# Shaping a minibinder against a DUF7448 domain-containing protein

Target, a DUF7448 domain-containing protein or one domain of it: MKVVEIFKGKVDYCLRFEDGSVLFSNHDRECCEHHWLDFSGLTLEDFEGLNFNLESDNFFERIQGYGIALLPTNGHPVRVPGYGGNNGYYSDQLDLILERPGMETKIYDITECQEIND

Starting binder, a helical design of 64 residues: NSPAQKAILMRQFKQLKKQQRLEYRQLQAQLKSVASSKERNRRLLQFRKEGKRQRKAARAIIAQ

This is the structural model for those sequences.
């Protein structure tokens, strides 16, 4: 499955795949803290020729303190940095969300996959 | 609360966050046996909402 668009969704940047699947990060805000994966630094050239198996949970790996690596079946990983701004008073939970048409939404806990600035 | 008491309560708050994260992961593992994907997601959302309420209550105590 190939990436066809990098776009700003309702809250933050998302990846769209050719089958209509969407990949994004989510943090359920309690106040003023911000936690996210930063897809905005990527371009479609970064995904050129890369194919992903979204049927498996192995399409990404966690990089503690940094973010994630998206793992294509046929090329080099694409790194996506994660960030957090939090004064310690709020949740720092970060999820990776995969929404596929007609399928159960997949929610992956990626809280360790961010650089947090206090 | 005194500065010393607030420091203790903040340490306890950080432990609460860690425990809630561990319990969420345990719940996800347990829910793999539930056939309905909609029910699994509903249970996960309910857990997150309750966690949010618990953290709000803990913050109110710290602010006293």

The target site spans strand residues, including D95, I107 and D109, and loops bearing D28 to E30, G88 to Q93, E104, T105, T111 and E112. Every structure and outcome here comes from computer prediction, not measurement. Each mutant is made from, and compared with, the incumbent: the best design so far.

## 1. R25K

Problem: The starting binder cannot be placed reliably on the target, so R25, in helix 1, has no known partners. What does lysine do here?

Solution: The mutant ranks far higher and becomes the incumbent. K25 only grazes target E112, which does not explain so large a gain.

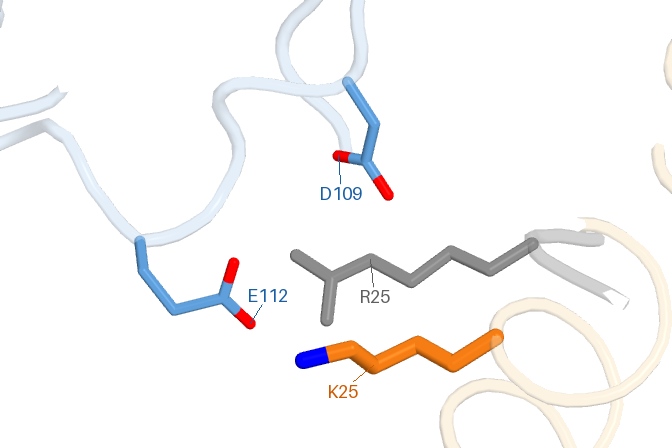
R25K beside target D109 and E112, with the old side chain gray, the new one orange and target residues blue. Here and below, any dashes link polar atoms that lie close in one sampled model; the text follows the consensus of the predictions, so the two can differ.

## 2. R59Q

Problem: Binder R59, in helix 2, forms a salt bridge with target E30, hydrogen-bonds to the Y89 backbone and lies against Y89 and Y90. How does glutamine compare?

Solution: It gives a far poorer predicted binder with no dependable placement. Shorter and neutral, glutamine probably cannot serve both the acid and the tyrosines.

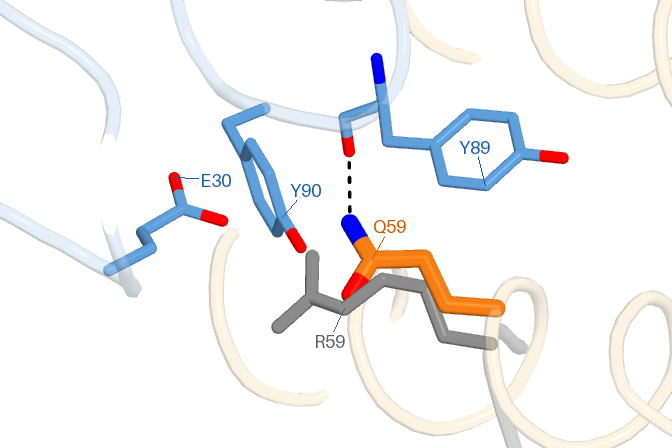
R59Q with target E30, Y89 and Y90.

## 3. R21E and Y24F

Problem: In helix 1, R21 pairs with target D109 and E112, hydrogen-bonds to Q93 and rests on T111. Binder Y24 brushes target Q93 and D109. What follows from glutamate and phenylalanine?

Solution: The mutant ranks lower. F24 meets target D109 and binder K25 takes over both salt bridges, but binder Q28 loses D109. E21 still touches target T111 and sits near D92, so repulsion may contribute.

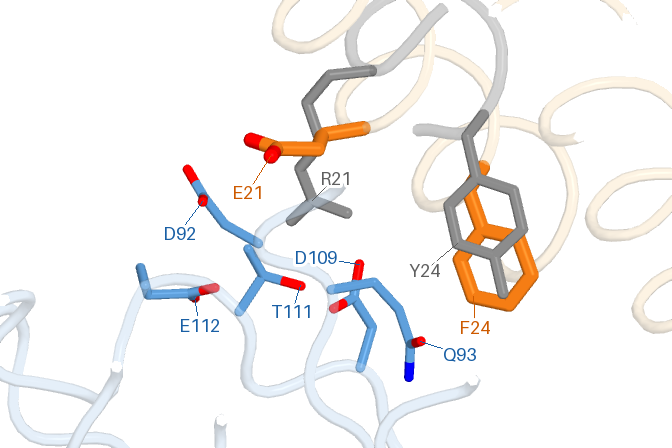
R21E and Y24F with target D92, Q93, D109, T111 and E112.

## 4. R21K and K38R

Problem: Binder R21 bridges target D109 and E112, while K38, in helix 2, leans on target E104. What if arginine and lysine trade places?

Solution: The swap is predicted to destabilize the complex greatly, leaving its arrangement uncertain. Charge is conserved, so side-chain shape probably matters, though neither substitution is tested alone.

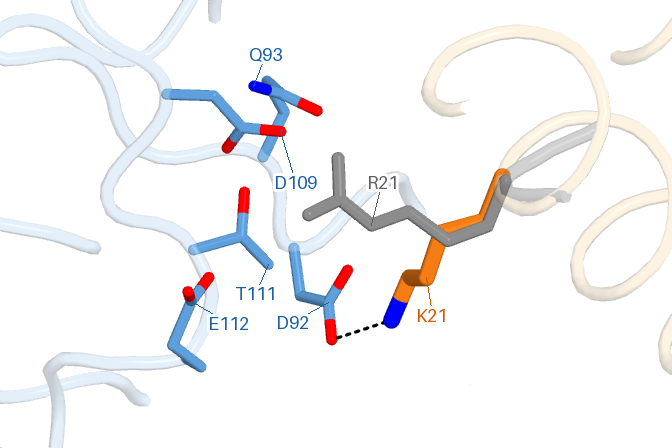
R21K with target D92, Q93, D109, T111 and E112.

## 5. L45I and K52I

Problem: In helix 2, L45 has no consistent partner. K52 pairs with target D28, bonds to the R29 backbone and touches E30. How do two isoleucines fare?

Solution: The rank is about level, and the incumbent stays. I45 finds no regular partner, and I52 keeps only the contact with target E30. Binder R48 picks up target D28, perhaps compensating.

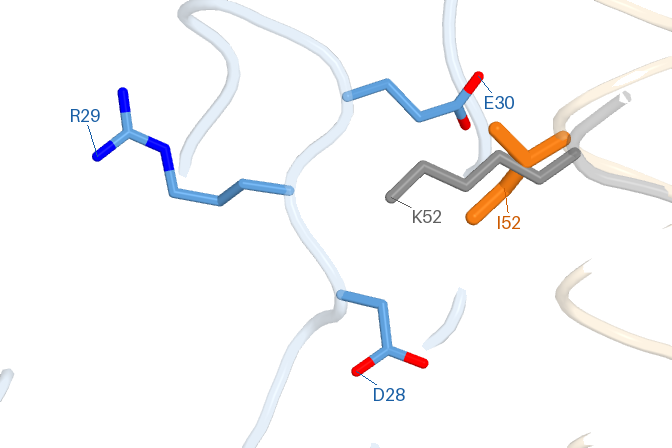
K52I with target D28, R29 and E30.

## 6. R21N and S37K

Problem: Binder R21 engages target Q93, D109, T111 and E112, while S37, in helix 2, skims target E104. What do asparagine and lysine do?

Solution: The modelled interaction gets much weaker, with no reliable binding position. Short, neutral asparagine cannot make arginine's salt bridges, a plausible cause, although S37K may contribute.

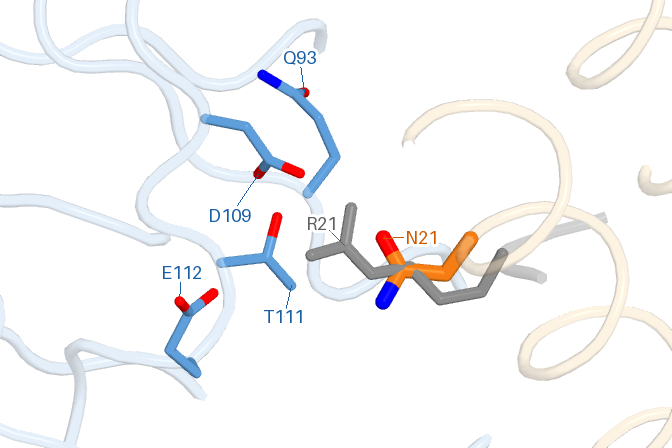
R21N with target Q93, D109, T111 and E112.

## 7. R21K and Y24W

Problem: Binder R21 holds target D109 and E112, and binder Y24 lightly meets Q93 and D109. What happens with lysine and tryptophan?

Solution: This mutant ranks far lower and cannot be placed with confidence. Both mutants carrying R21K suffer, suggesting that lysine's amine cannot replace arginine's broad guanidinium group. Tryptophan's bulk may also interfere.

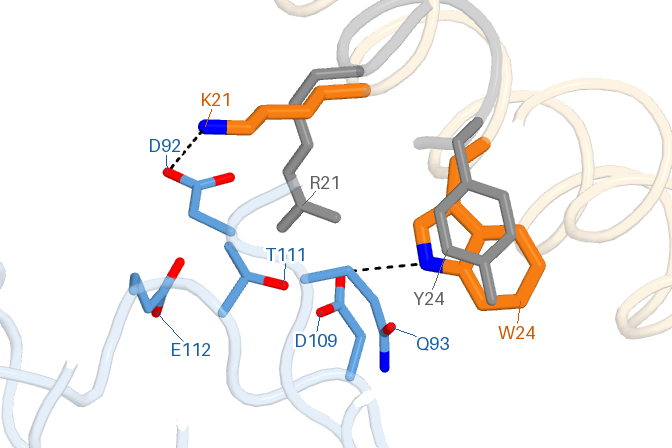
R21K and Y24W with target D92, Q93, D109, T111 and E112.

## 8. M10Y and S37N

Problem: M10, in helix 1, lies against target G88 and Y89, and binder S37 just reaches target E104. How do tyrosine and asparagine compare?

Solution: The mutant is a better predicted binder, and both substitutions carry forward. Y10 keeps target Y89. N37 rests on target E104 and bonds to the T105 backbone, which may secure this end of helix 2, although binder N41 loses its bond to E104.

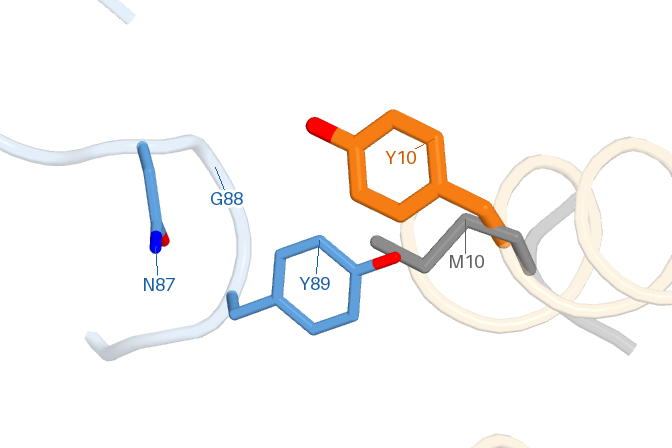
M10Y with target N87, G88 and Y89.

## 9. K17Q and R55Y

Problem: K17, in helix 1, pairs with target D92 and bonds to the G88 and Y90 backbones. R55, in helix 2, pairs with target E30. What do glutamine and tyrosine bring?

Solution: They are predicted to destabilize the complex severely, and no clear arrangement emerges. Removing two positive charges facing acidic loops is the likely cause, but their shares cannot be separated.

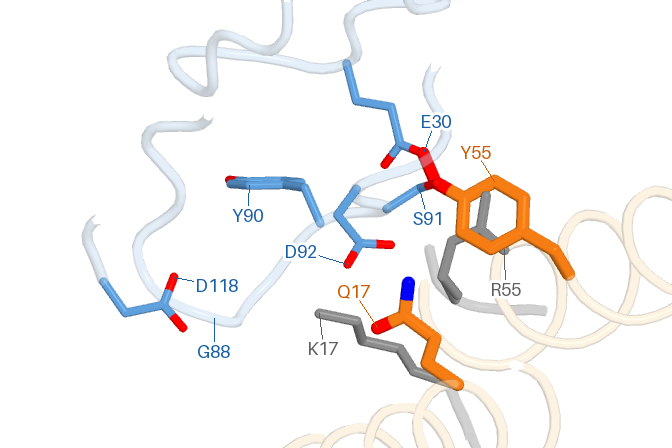
K17Q and R55Y with target residues including E30, G88, Y90 and D92.

## 10. N41E

Problem: N41, in helix 2, hydrogen-bonds to the backbone of target T105 and sits against I107. What does glutamate change?

Solution: The modelled interaction gets far weaker. E41 scarcely reaches either partner, binder N37 and K38 lose target E104, and N37 also loses T105. Glutamate lacks asparagine's side-chain hydrogen-bond donor, which probably loosens the whole patch.

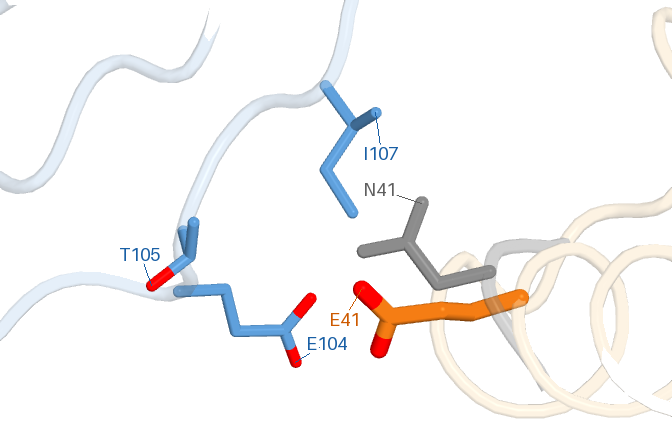
N41E with target E104, T105 and I107.

## 11. L45Y

Problem: In the incumbent, binder L45 makes glancing contact with target I107. How does a larger, aromatic side chain fare?

Solution: The mutant ranks lower. Y45 makes no lasting target contact. Its ring may fit poorly, but the contacts offer little explanation.

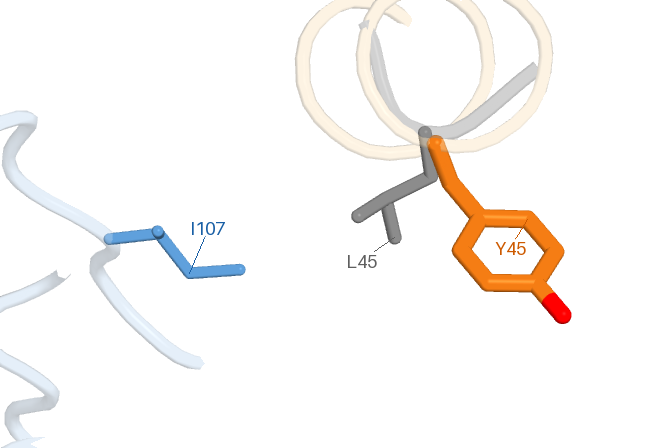
L45Y with target I107.

## 12. Y24W and R48M

Problem: Binder Y24 grazes target Q93 and D109. R48, in helix 2, lies along target Q93 and pairs with D95. What results from tryptophan and methionine?

Solution: The result is a far poorer predicted binder of uncertain placement. Methionine cannot keep the salt bridge, but Y24W also appears in mutant 7, so either substitution could be responsible.

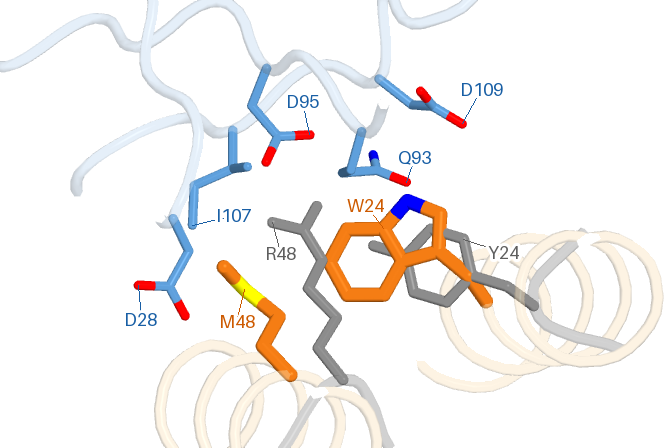
Y24W and R48M with target D28, Q93, D95, I107 and D109.

## 13. R21S and Y24H

Problem: Binder R21 spans target Q93, D109, T111 and E112, with binder Y24 at the fringe of Q93 and D109. What if they become serine and histidine?

Solution: The mutant ranks much lower. S21 has no stable partner, while H24 bonds to target D109 and touches T111. Binder R48 adds bonds to target Q93 and D109, and packing shifts elsewhere along helix 2. These additions apparently cannot replace R21's network.

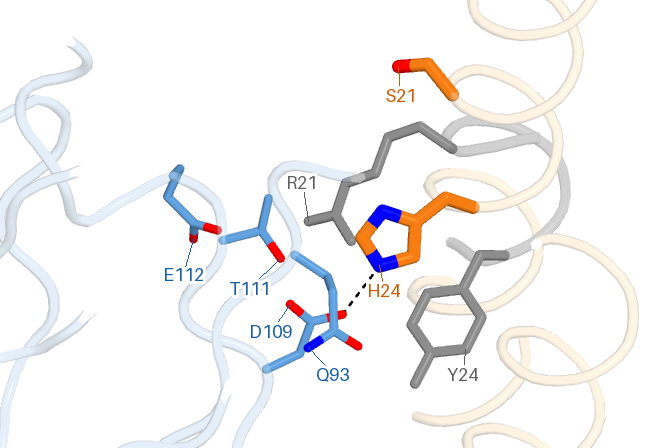
R21S and Y24H with target Q93, D109, T111 and E112.

## 14. Y10M

Problem: Binder Y10 rests against target Y89. What does returning to methionine do?

Solution: The rank is essentially unchanged, so the incumbent keeps Y10. Methionine covers target Y89 too, which suggests that S37N supplies the gain in mutant 8.

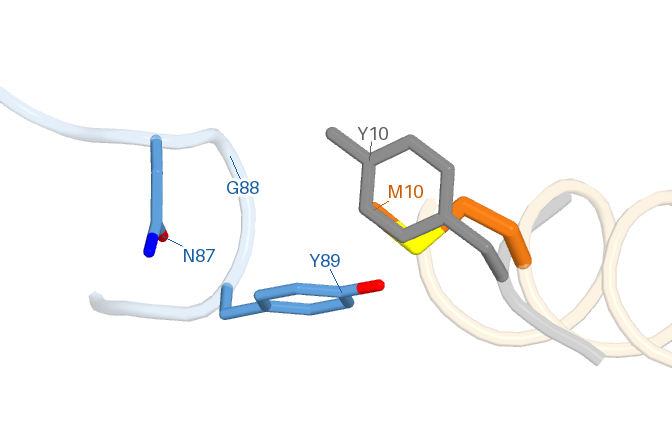
Y10M with target N87, G88 and Y89.

## 15. Y10M and N37E

Problem: Binder Y10 touches target Y89, while binder N37 contacts target E104 and bonds to the T105 backbone. How do methionine and glutamate fare together?

Solution: The pair is predicted to stabilize the complex, making this the incumbent. Y10M alone changes little, which points to N37E. E37 stays against target E104 without the backbone bond, and binder N41 regains its bond to E104. That may help, but the contacts do not fully explain why one acid is favored beside another.

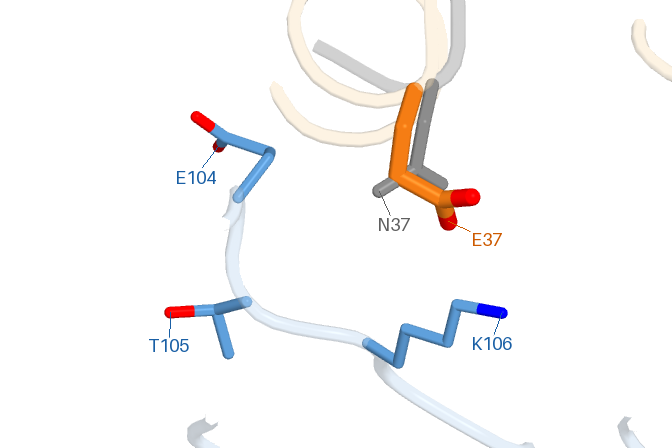
N37E with target E104, T105 and K106.

## 16. E37N and K38H

Problem: Binder E37 and K38 both lean on target E104. What happens with asparagine and histidine?

Solution: The modelled interaction gets weaker. N37 bonds to target E104 and the T105 backbone, and H38 bonds through its own backbone to E104, yet binder N41 loses its E104 bond. Undoing N37E may account for the decline, leaving histidine's role unclear.

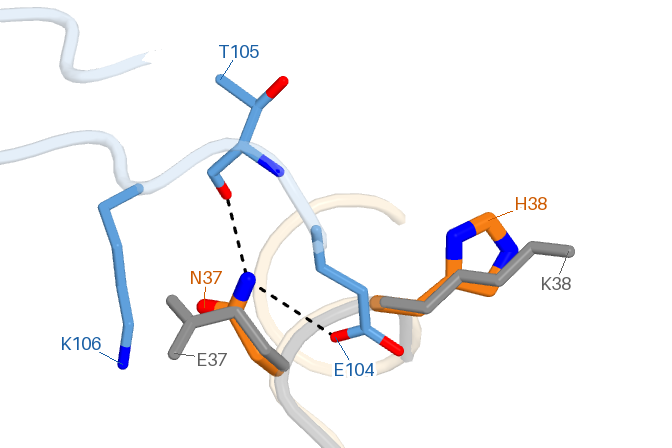
E37N and K38H with target E104, T105 and K106.

## 17. R21L

Problem: Binder R21 combines polar bonds to target Q93, D109 and E112 with packing against T111. What does nonpolar leucine do?

Solution: The mutant ranks far lower. L21 retains only target T111, while binder Q28 and N41 lose their bonds to target D109 and E112's fellow acid E104, respectively. Binder K25 pairs with target E112, evidently without making up the loss. This lone substitution suggests that arginine's charged tip matters beyond its packing.

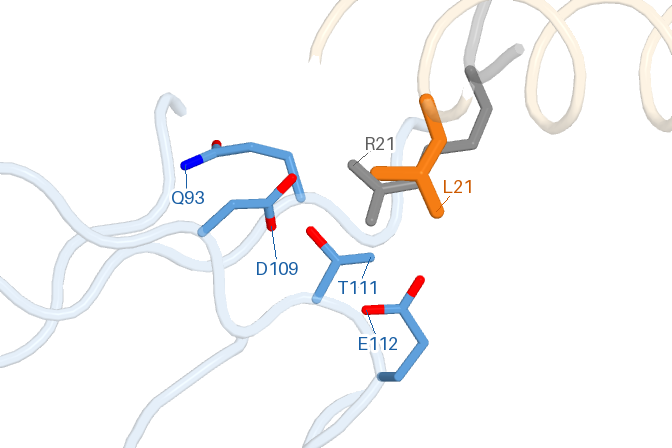
R21L with target Q93, D109, T111 and E112.

## What this target wants

The best design is mutant 15: NSPAQKAILMRQFKQLKKQQRLEYKQLQAQLKSVASEKERNRRLLQFRKEGKRQRKAARAIIAQ

It carries R25K and S37E relative to the start, ranks far higher and has a confidently predicted interface.

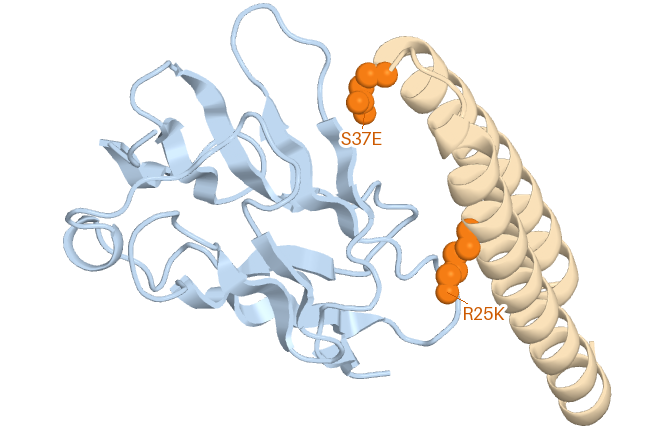
The final complex, with the target pale blue, the binder pale orange and side chains that differ from the start as orange spheres.

The predictions favor long, positive side chains facing the target's acids. The clearest cases are binder R21, against target D109 and E112, and binder R59, against target E30, Y89 and Y90. Binder K17, R48 and R55 also look worth keeping, though each is changed only alongside another substitution. Binder K52 appears more tolerant.

Neutral amides suit binder N41, at target E104 and T105, and binder Q28, at target D109, although Q28 is never varied. Binder M10 and F13 cover target Y89, with tyrosine about as good at position 10. Lysine at binder position 25 and glutamate at 37 are favored for reasons the contacts leave open.

The predictions argue against replacing binder R21, placing glutamine at 59, or introducing glutamate at 41 or tyrosine at 45. Tryptophan at 24 is suspect but never tested alone.